Reshaping a nanobody against a BrnT family toxin

The target was a BrnT family toxin from Dyadobacter, or possibly one domain of it. The site addressed by the nanobody combined the toxin's N-terminus, the end of a helix and the loop after it, several strand residues, a short turn and the C-terminal tail. All structures and binding changes described here were predictions of a computational model, not observations.

Target sequence: MIEFEWDQNNIKHVCDDYPERGNTVFGVESVFYDPDFLVTSKRLIRGELRYYAVGVNSLEMVKAVVYTISGTKVRPISCWPANKQTKRYYYENRKN

Starting nanobody: EVQLVESGGGLVQAGGSLRLSCVASGITLRGSLLAWYRQPPGNERDWVATILGSATEYADSVKGRFTVSRDNAKNTLYLQMNSLEPEDTATYYCWDSRANIWGQGTLVTVSS

Computed backbone of the complex, before any changes:
Amino acid sequence: MIEFEWDQNNIKHVCDDYPERGNTVFGVESVFYDPDFLVTSKRLIRGELRYYAVGVNSLEMVKAVVYTISGTKVRPISCWPANKQTKRYYYENRKN
Amino acid sequence: EVQLVESGGGLVQAGGSLRLSCVASGITLRGSLLAWYRQPPGNERDWVATILGSATEYADSVKGRFTVSRDNAKNTLYLQMNSLEPEDTATYYCWDSRANIWGQGTLVTVSS
């Protein structure tokens, strides 16, 4: 199973600061188990390499995520509903 | 019957190159967080590289020399190892996070 890094800071930002997004810890984690999980870009922000990706959660909702990796541990940074363009990109590029 | 099988190990001179393969059956590697580990003789298993989608991370000791990649059509994870050093001698294992399974390993021996 993927090991996720959660602390008070990223739980607050990912789940609590945007209640309208409906994120839960388990819901966000489920995005990373999507077989069609697709990394779209990366950015170096203040010395930290952040990855942007799209996938579906356990409720079959398409989500955009931002995360970092250390070793095999994943730290979620942000999660929000994909817009129409991002959904189209996801469906057109899944399974290659 | 989920299985990972590593191959491509062998004896190589320092400065040489090898490409390791890890073929999966019973599961798809697509989209999965995958990793390579290595276990030097008489030592603990150490993390080498991770891939999740197109995102990659490397242990400092291999950064710039090793490249992890995946071919989804062949359901195979690769490790390209360049500029090999005697300290790279180890049994190399692939790991799939989704199934939490390991391969049996492939031995790499780097001679000086």

Residues were numbered sequentially along each chain, not by an antibody scheme. At the start, the binder's CDR1 reached target I2, D36, T72 and K95, while CDR2 covered target F37, Y51, Y67, I69 and G71. CDR3 met target M1, I2, Y33 and T72, and framework residues Y37 and W47 lay against target T72 and G71, respectively. This nanobody was the first running best, and each design was built on the running best of the moment.

The first design combined L33->R and S97->T. Binder L33 had rested against target I2 and T72, while S97 had touched target I2 and shared a backbone hydrogen bond with target M1. The binder bearing both replacements was predicted to engage the target far less tightly than the running best did. No reliable pose emerged. A charge beside the hydrophobic target I2 was a plausible cause, although the two effects could not be separated.

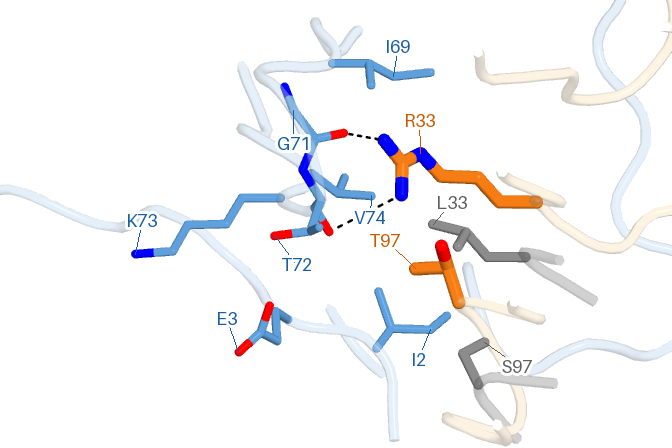
L33->R and S97->T near target I2, G71 and T72, with old side chains in gray, new ones in orange and target residues in blue. Throughout, dashed lines are the polar contacts of just the one model drawn; only those that persist from model to model count as bonds in the text.

The next design paired L33->G, at the same contact with target I2 and T72, with T56->R, where the binder's backbone had hydrogen-bonded to target Y51. With the running best as the baseline, the pair sharply lowered predicted affinity. The binder could not be placed with confidence. Glycine may have left a cavity where leucine had been, but the arginine could also have contributed.

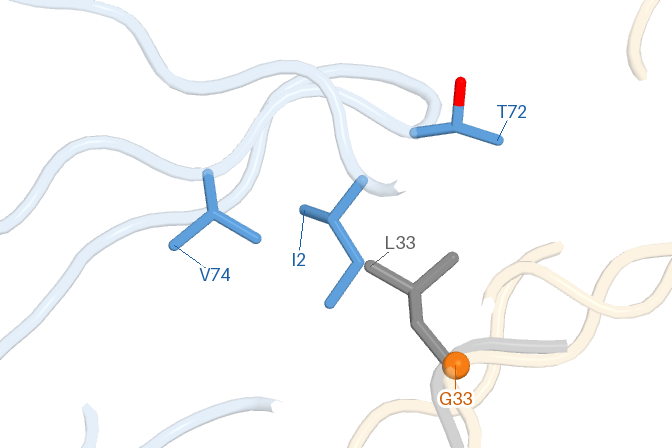
L33->G near target I2, T72 and V74, with the variant laid onto the earlier design's pose.

A35->T and N100->M altered two binder residues that had only grazed target T72 and M1, respectively. When binding was computed for this variant, the result was a large loss relative to the running best. Its pose was uncertain, and such faint original contacts did not explain the loss.

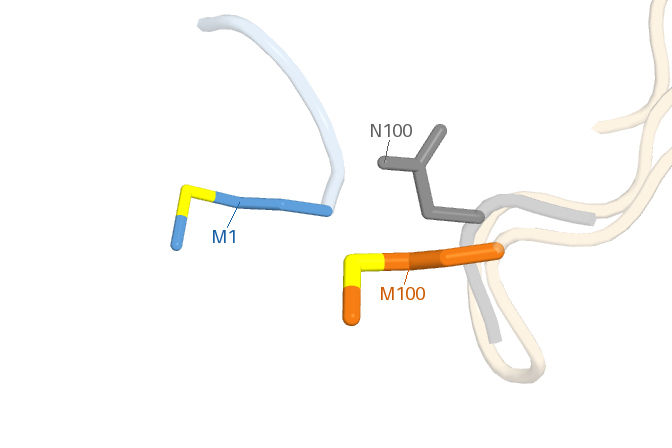
N100->M beside target M1.

N100->K changed only the CDR3 residue at the edge of target M1. This variant lost predicted affinity. The lysine lay more fully against M1, so added contact was not enough. Its positive charge may have been unwelcome near the target's amino terminus.

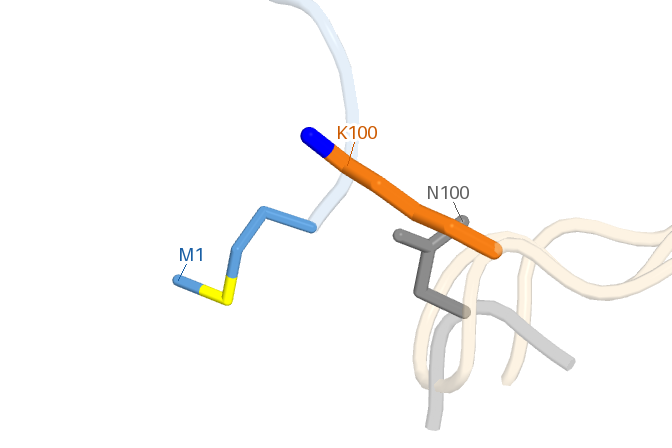
N100->K beside target M1.

In CDR1, R30->Y replaced an arginine that had formed a salt bridge with target D36 and leaned on target K95. The binder bearing it was expected to engage the target less tightly than the running best did. Tyrosine touched target P35, D36 and K95, but a neutral ring could not supply the charge pairing, which probably accounted for the loss.

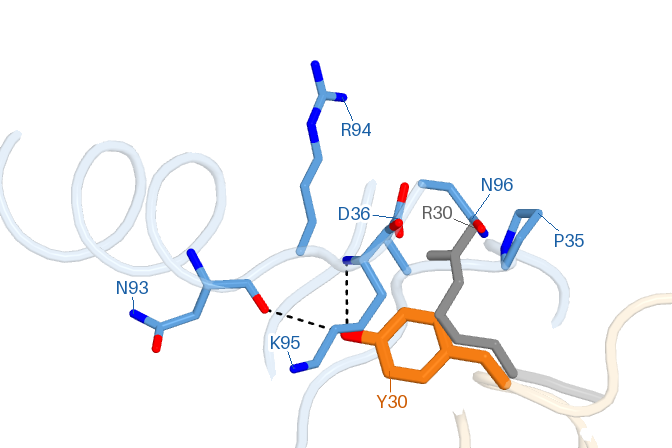
R30->Y among target P35, D36 and K95.

In CDR2, T50->H replaced a threonine that had hydrogen-bonded to the backbone of target G71. Against the running best, it greatly lowered modelled affinity. No dependable pose was found. The ring was probably too bulky for a place where a short hydroxyl side chain had reached the target's main chain.

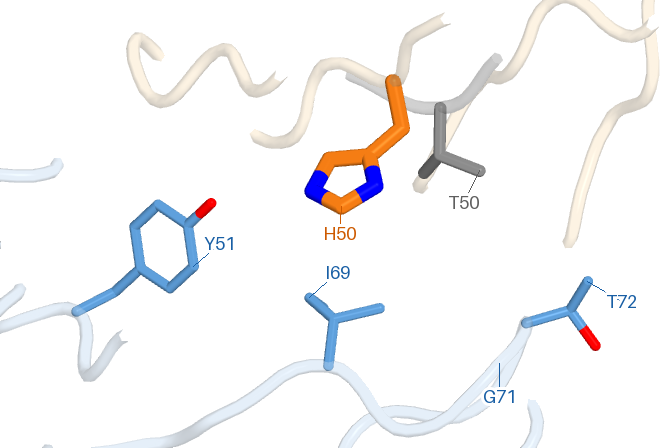
T50->H near target Y51, I69, G71 and T72.

E57->D shortened an acidic CDR2 side chain that had lain against target I69. The computed result for binding was approximate parity with the running best. Aspartate exchanged that contact for a hydrogen bond to the backbone of target G71, and binder A55 gained contact with target Y67. These changes apparently offset one another, and the starting nanobody remained the running best.

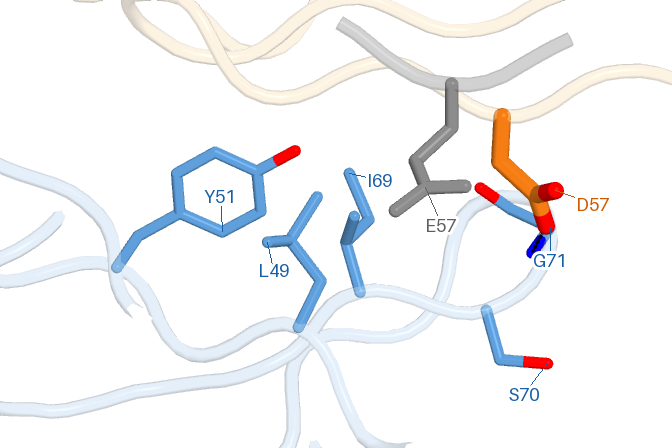
E57->D near target Y51, I69 and G71.

G53->A and E57->A came together in CDR2, where the glycine had skimmed target V39 and the glutamate had contacted target I69. The variant gained predicted affinity and became the running best. Binder A53 lightly touched target F37 and V39, A57 retained the contact with target I69, and T50 now met that isoleucine too. Small nonpolar groups plausibly suited this hydrophobic patch, and replacing glycine may have steadied the loop, but neither replacement could be credited alone.

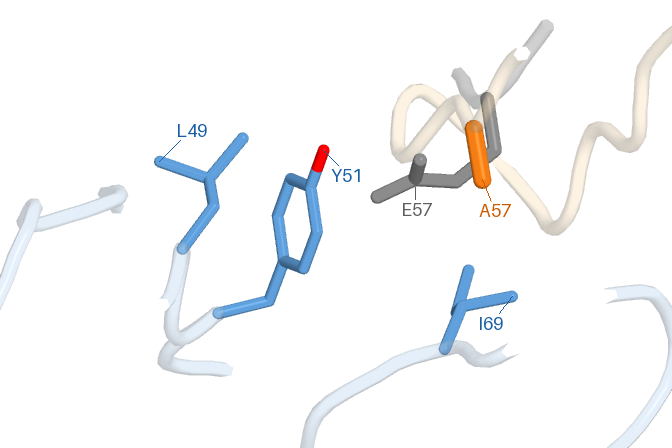
E57->A near target L49, Y51 and I69.

On this background, R30->T was combined with L52->P. Binder R30 had touched target P35 and paired with target D36, while L52 had sat against target F37 and Y67. The resulting binder was predicted to hold the target far less tightly than the running best did. It had no trustworthy pose. Losing the salt bridge, losing leucine's surface and constraining CDR2 with proline were all possible causes.

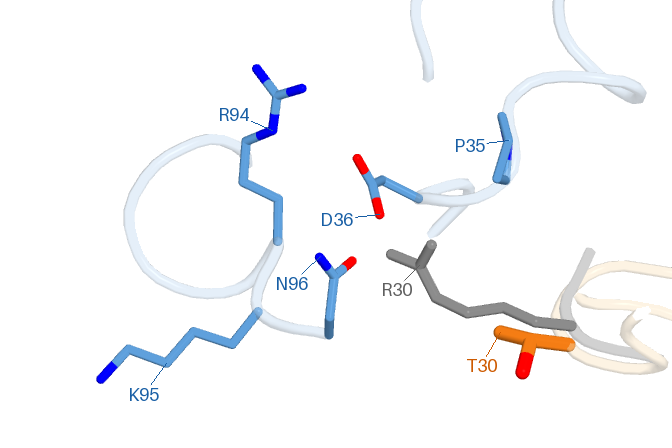
R30->T near target P35, D36 and K95, with the variant laid onto the earlier design's pose.

G31->L and A55->M enlarged two small binder residues, the first faintly touching target F32 and P35, the second resting on target Y51. Relative to the running best, they lowered predicted affinity by a wide margin. The binding geometry was left unresolved, perhaps because one or both larger side chains crowded the interface.

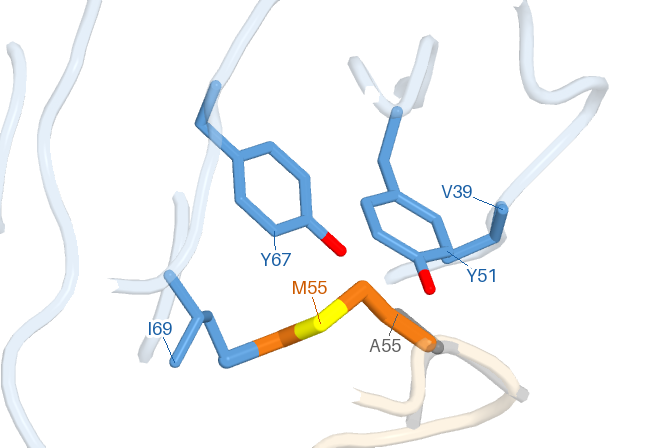
A55->M among target V39, Y51, Y67 and I69.

L52->T and S54->A altered the CDR2 leucine that had contacted target F37 and Y67 and a serine that had brushed target V39. Computed binding showed a large loss relative to the running best. The binder adopted a different pose, in which T52 had no lasting contact and A54 just reached target Y89. This suggested that leucine had helped anchor the loop on the aromatic patch, although its replacement was not tested alone.

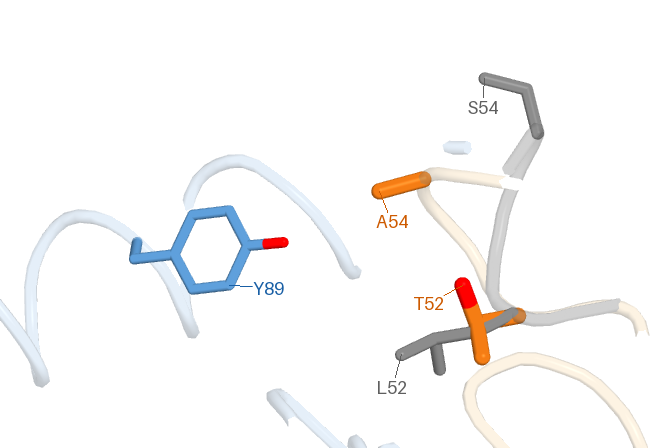
L52->T and S54->A with target Y89, the earlier binder laid onto the variant's pose.

G31->I was tried with S97->W. Binder G31 had been marginally in touch with target F32 and P35, and S97 had met target I2 while bonding to the backbone of target M1. The variant lost a great deal of predicted affinity. No convincing complex emerged. Tryptophan may have been too large where the two backbones met, though the isoleucine could have shared the blame.

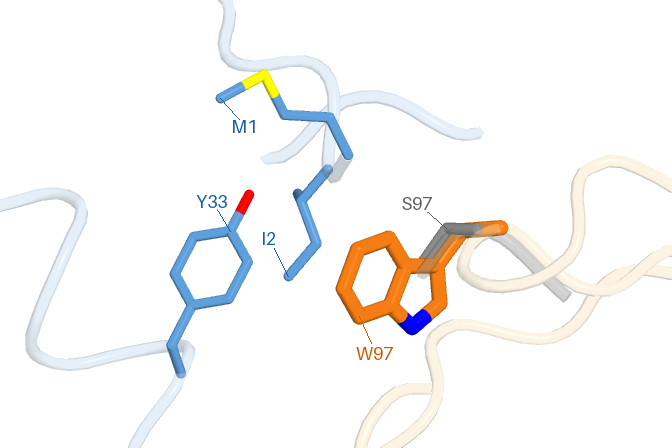
S97->W near target M1, I2 and Y33.

T50->Y replaced the threonine that now both touched target I69 and bonded to the backbone of target G71. The binder bearing it was modelled as engaging the target much less tightly than the running best did. As with histidine, its placement was unreliable, strengthening the inference that this position lacked room for a ring.

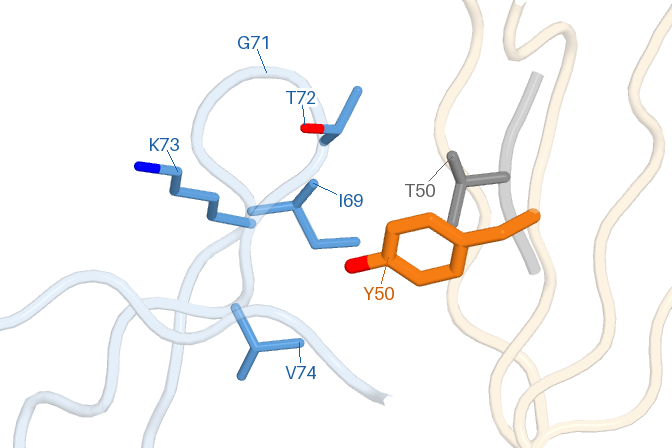
T50->Y near target I69, G71 and T72.

G31->N put a polar side chain on the CDR1 glycine bordering target F32 and P35. It kept predicted affinity at about the baseline of the running best and was not carried forward. Asparagine contacted target P35 and hydrogen-bonded to the backbones of target P35 and F37, while binder R30 also gained a bond to the P35 backbone. The cost of stripping water from these polar groups may have cancelled the benefit.

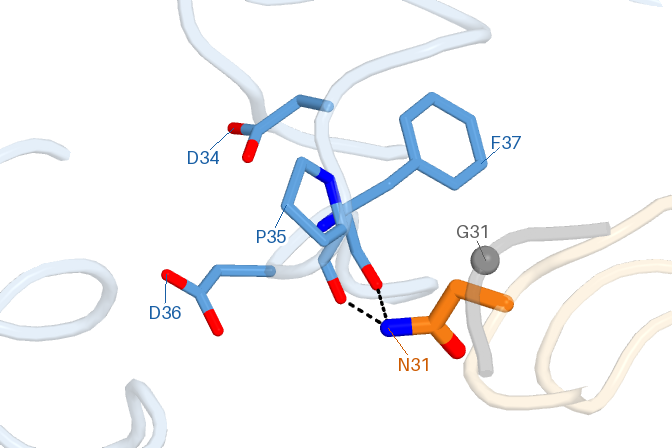
G31->N beside target D34, P35, D36 and F37.

S97->A and R98->V changed adjacent CDR3 residues. The serine had contacted target I2 and the backbone of target M1, whereas the arginine by now only grazed target M1 and Y33. The predicted result was a gain in binding over the running best, and both replacements were kept. Binder A97 preserved the serine's contacts, which needed no hydroxyl, and V98 settled against target I2 and Y33. A better hydrophobic match was the likely reason, with the credit belonging to the pair.

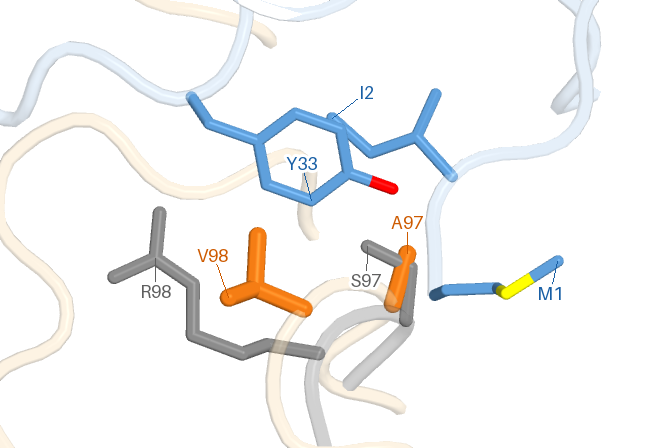
S97->A and R98->V near target M1, I2 and Y33.

L33->V shortened the CDR1 leucine lying against target I2. The variant suffered a large loss of predicted affinity relative to the running best. Valine still touched I2, but binder A97 no longer did. Leucine's length and shape, beyond its hydrophobicity, therefore seemed important to the fit around this target residue.

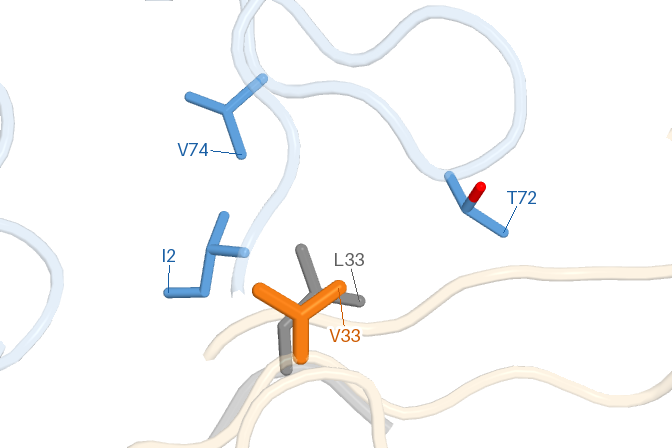
L33->V near target I2, T72 and V74.

A97->I enlarged the alanine that had touched target I2 and shared a backbone hydrogen bond with target M1. This binder was predicted to engage the target less tightly than the running best did. The hydrogen bond survived, but isoleucine contacted target T72 instead of I2, and binder L52 gained contact with target F32. The branched side chain may have nudged the binder out of its closer fit.

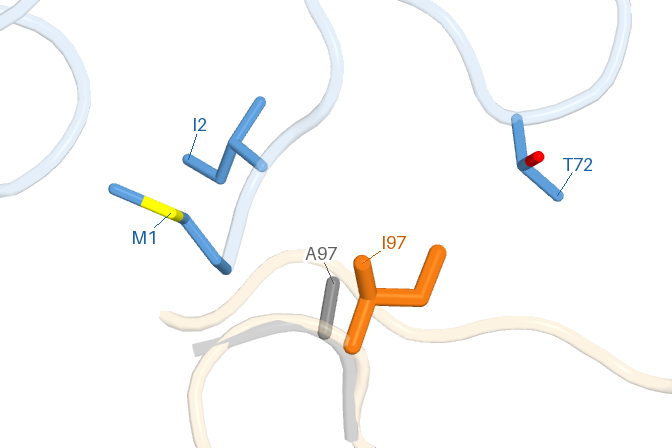
A97->I near target M1, I2 and T72.

G31->R was paired with T56->L. Binder G31 had lightly touched target F32, D34 and P35, and the backbone of T56 had hydrogen-bonded to target Y51. With the running best as the baseline, the pair lowered computed affinity. Arginine met target P35 and D36 and bonded to the backbone of target F37, but leucine retained only a glancing contact with target Y51. The lost hydrogen bond may have outweighed the additions, although neither replacement was isolated.

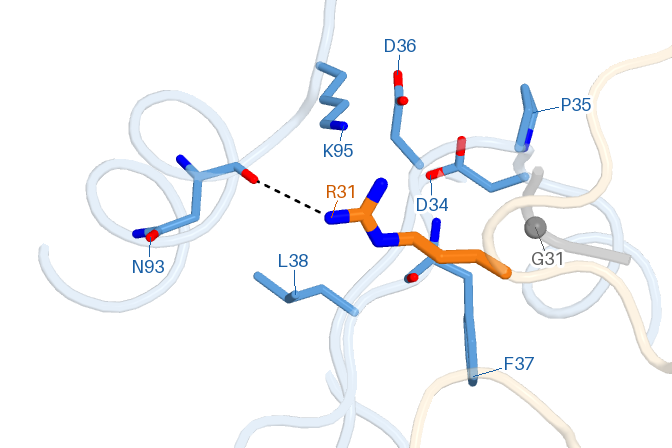
G31->R near target D34, P35, D36 and F37.

A55->S added a hydroxyl to the CDR2 alanine resting on target Y51. Modelled binding showed a gain over the running best, and the replacement was kept. Serine held on to Y51 while also touching and hydrogen-bonding to target Y67. It probably supplied a partner for the tyrosine's hydroxyl with little added bulk.

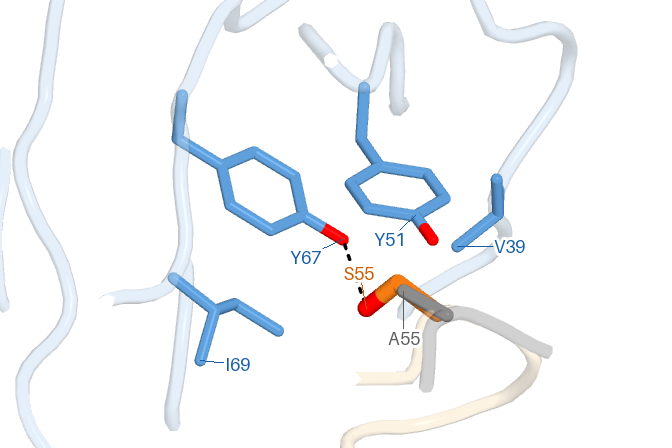
A55->S among target V39, Y51, Y67 and I69.

This last design was the best overall. It carried G53->A, A55->S, E57->A, S97->A and R98->V, had a confidently modelled interface, and was predicted to bind far better than the starting nanobody.

Final nanobody: EVQLVESGGGLVQAGGSLRLSCVASGITLRGSLLAWYRQPPGNERDWVATILASSTAYADSVKGRFTVSRDNAKNTLYLQMNSLEPEDTATYYCWDAVANIWGQGTLVTVSS

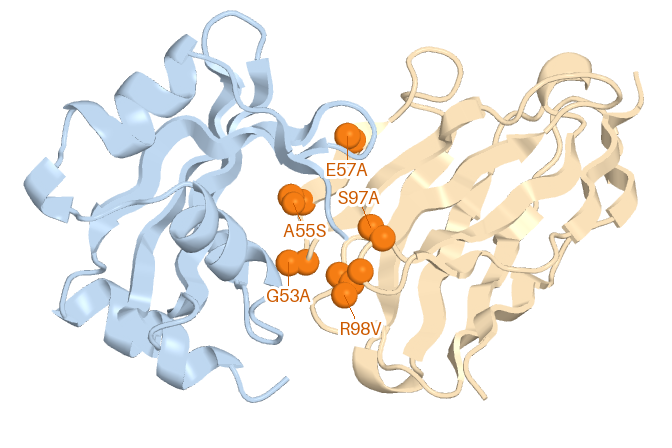
The final complex, with the target in pale blue, the binder in pale orange and side chains that differ from the start as orange spheres.

Taken together, the predictions favored keeping several original binder contacts. These were a positive R30 opposite target D36, a full-length L33 against target I2 and T72, and a compact T50 bonded to the backbone of target G71. Binder L52 on target F37 and the T56 backbone bond to target Y51 also appeared valuable, though the evidence came only from paired replacements. Binder Y37, W47 and W95 flanked the target's G71 and T72 turn and were never varied.

Around these anchors, the predictions favored small, closely fitting side chains. In CDR2 these were alanines at 53 and 57, facing target F37 and I69, and serine at 55, bonding to target Y67. In CDR3 they were alanine at 97, where the backbone paired with target M1, and valine at 98, against target I2 and Y33.

The predictions disfavored rings at binder position 50, a shorter side chain at 33, bulk at 97, loss of the charge at 30 and lysine at 100. Extra hydrogen bonds from position 31 brought no clear benefit. What this target rewarded in the models was modest adjustment of shape and polarity that left the anchors intact.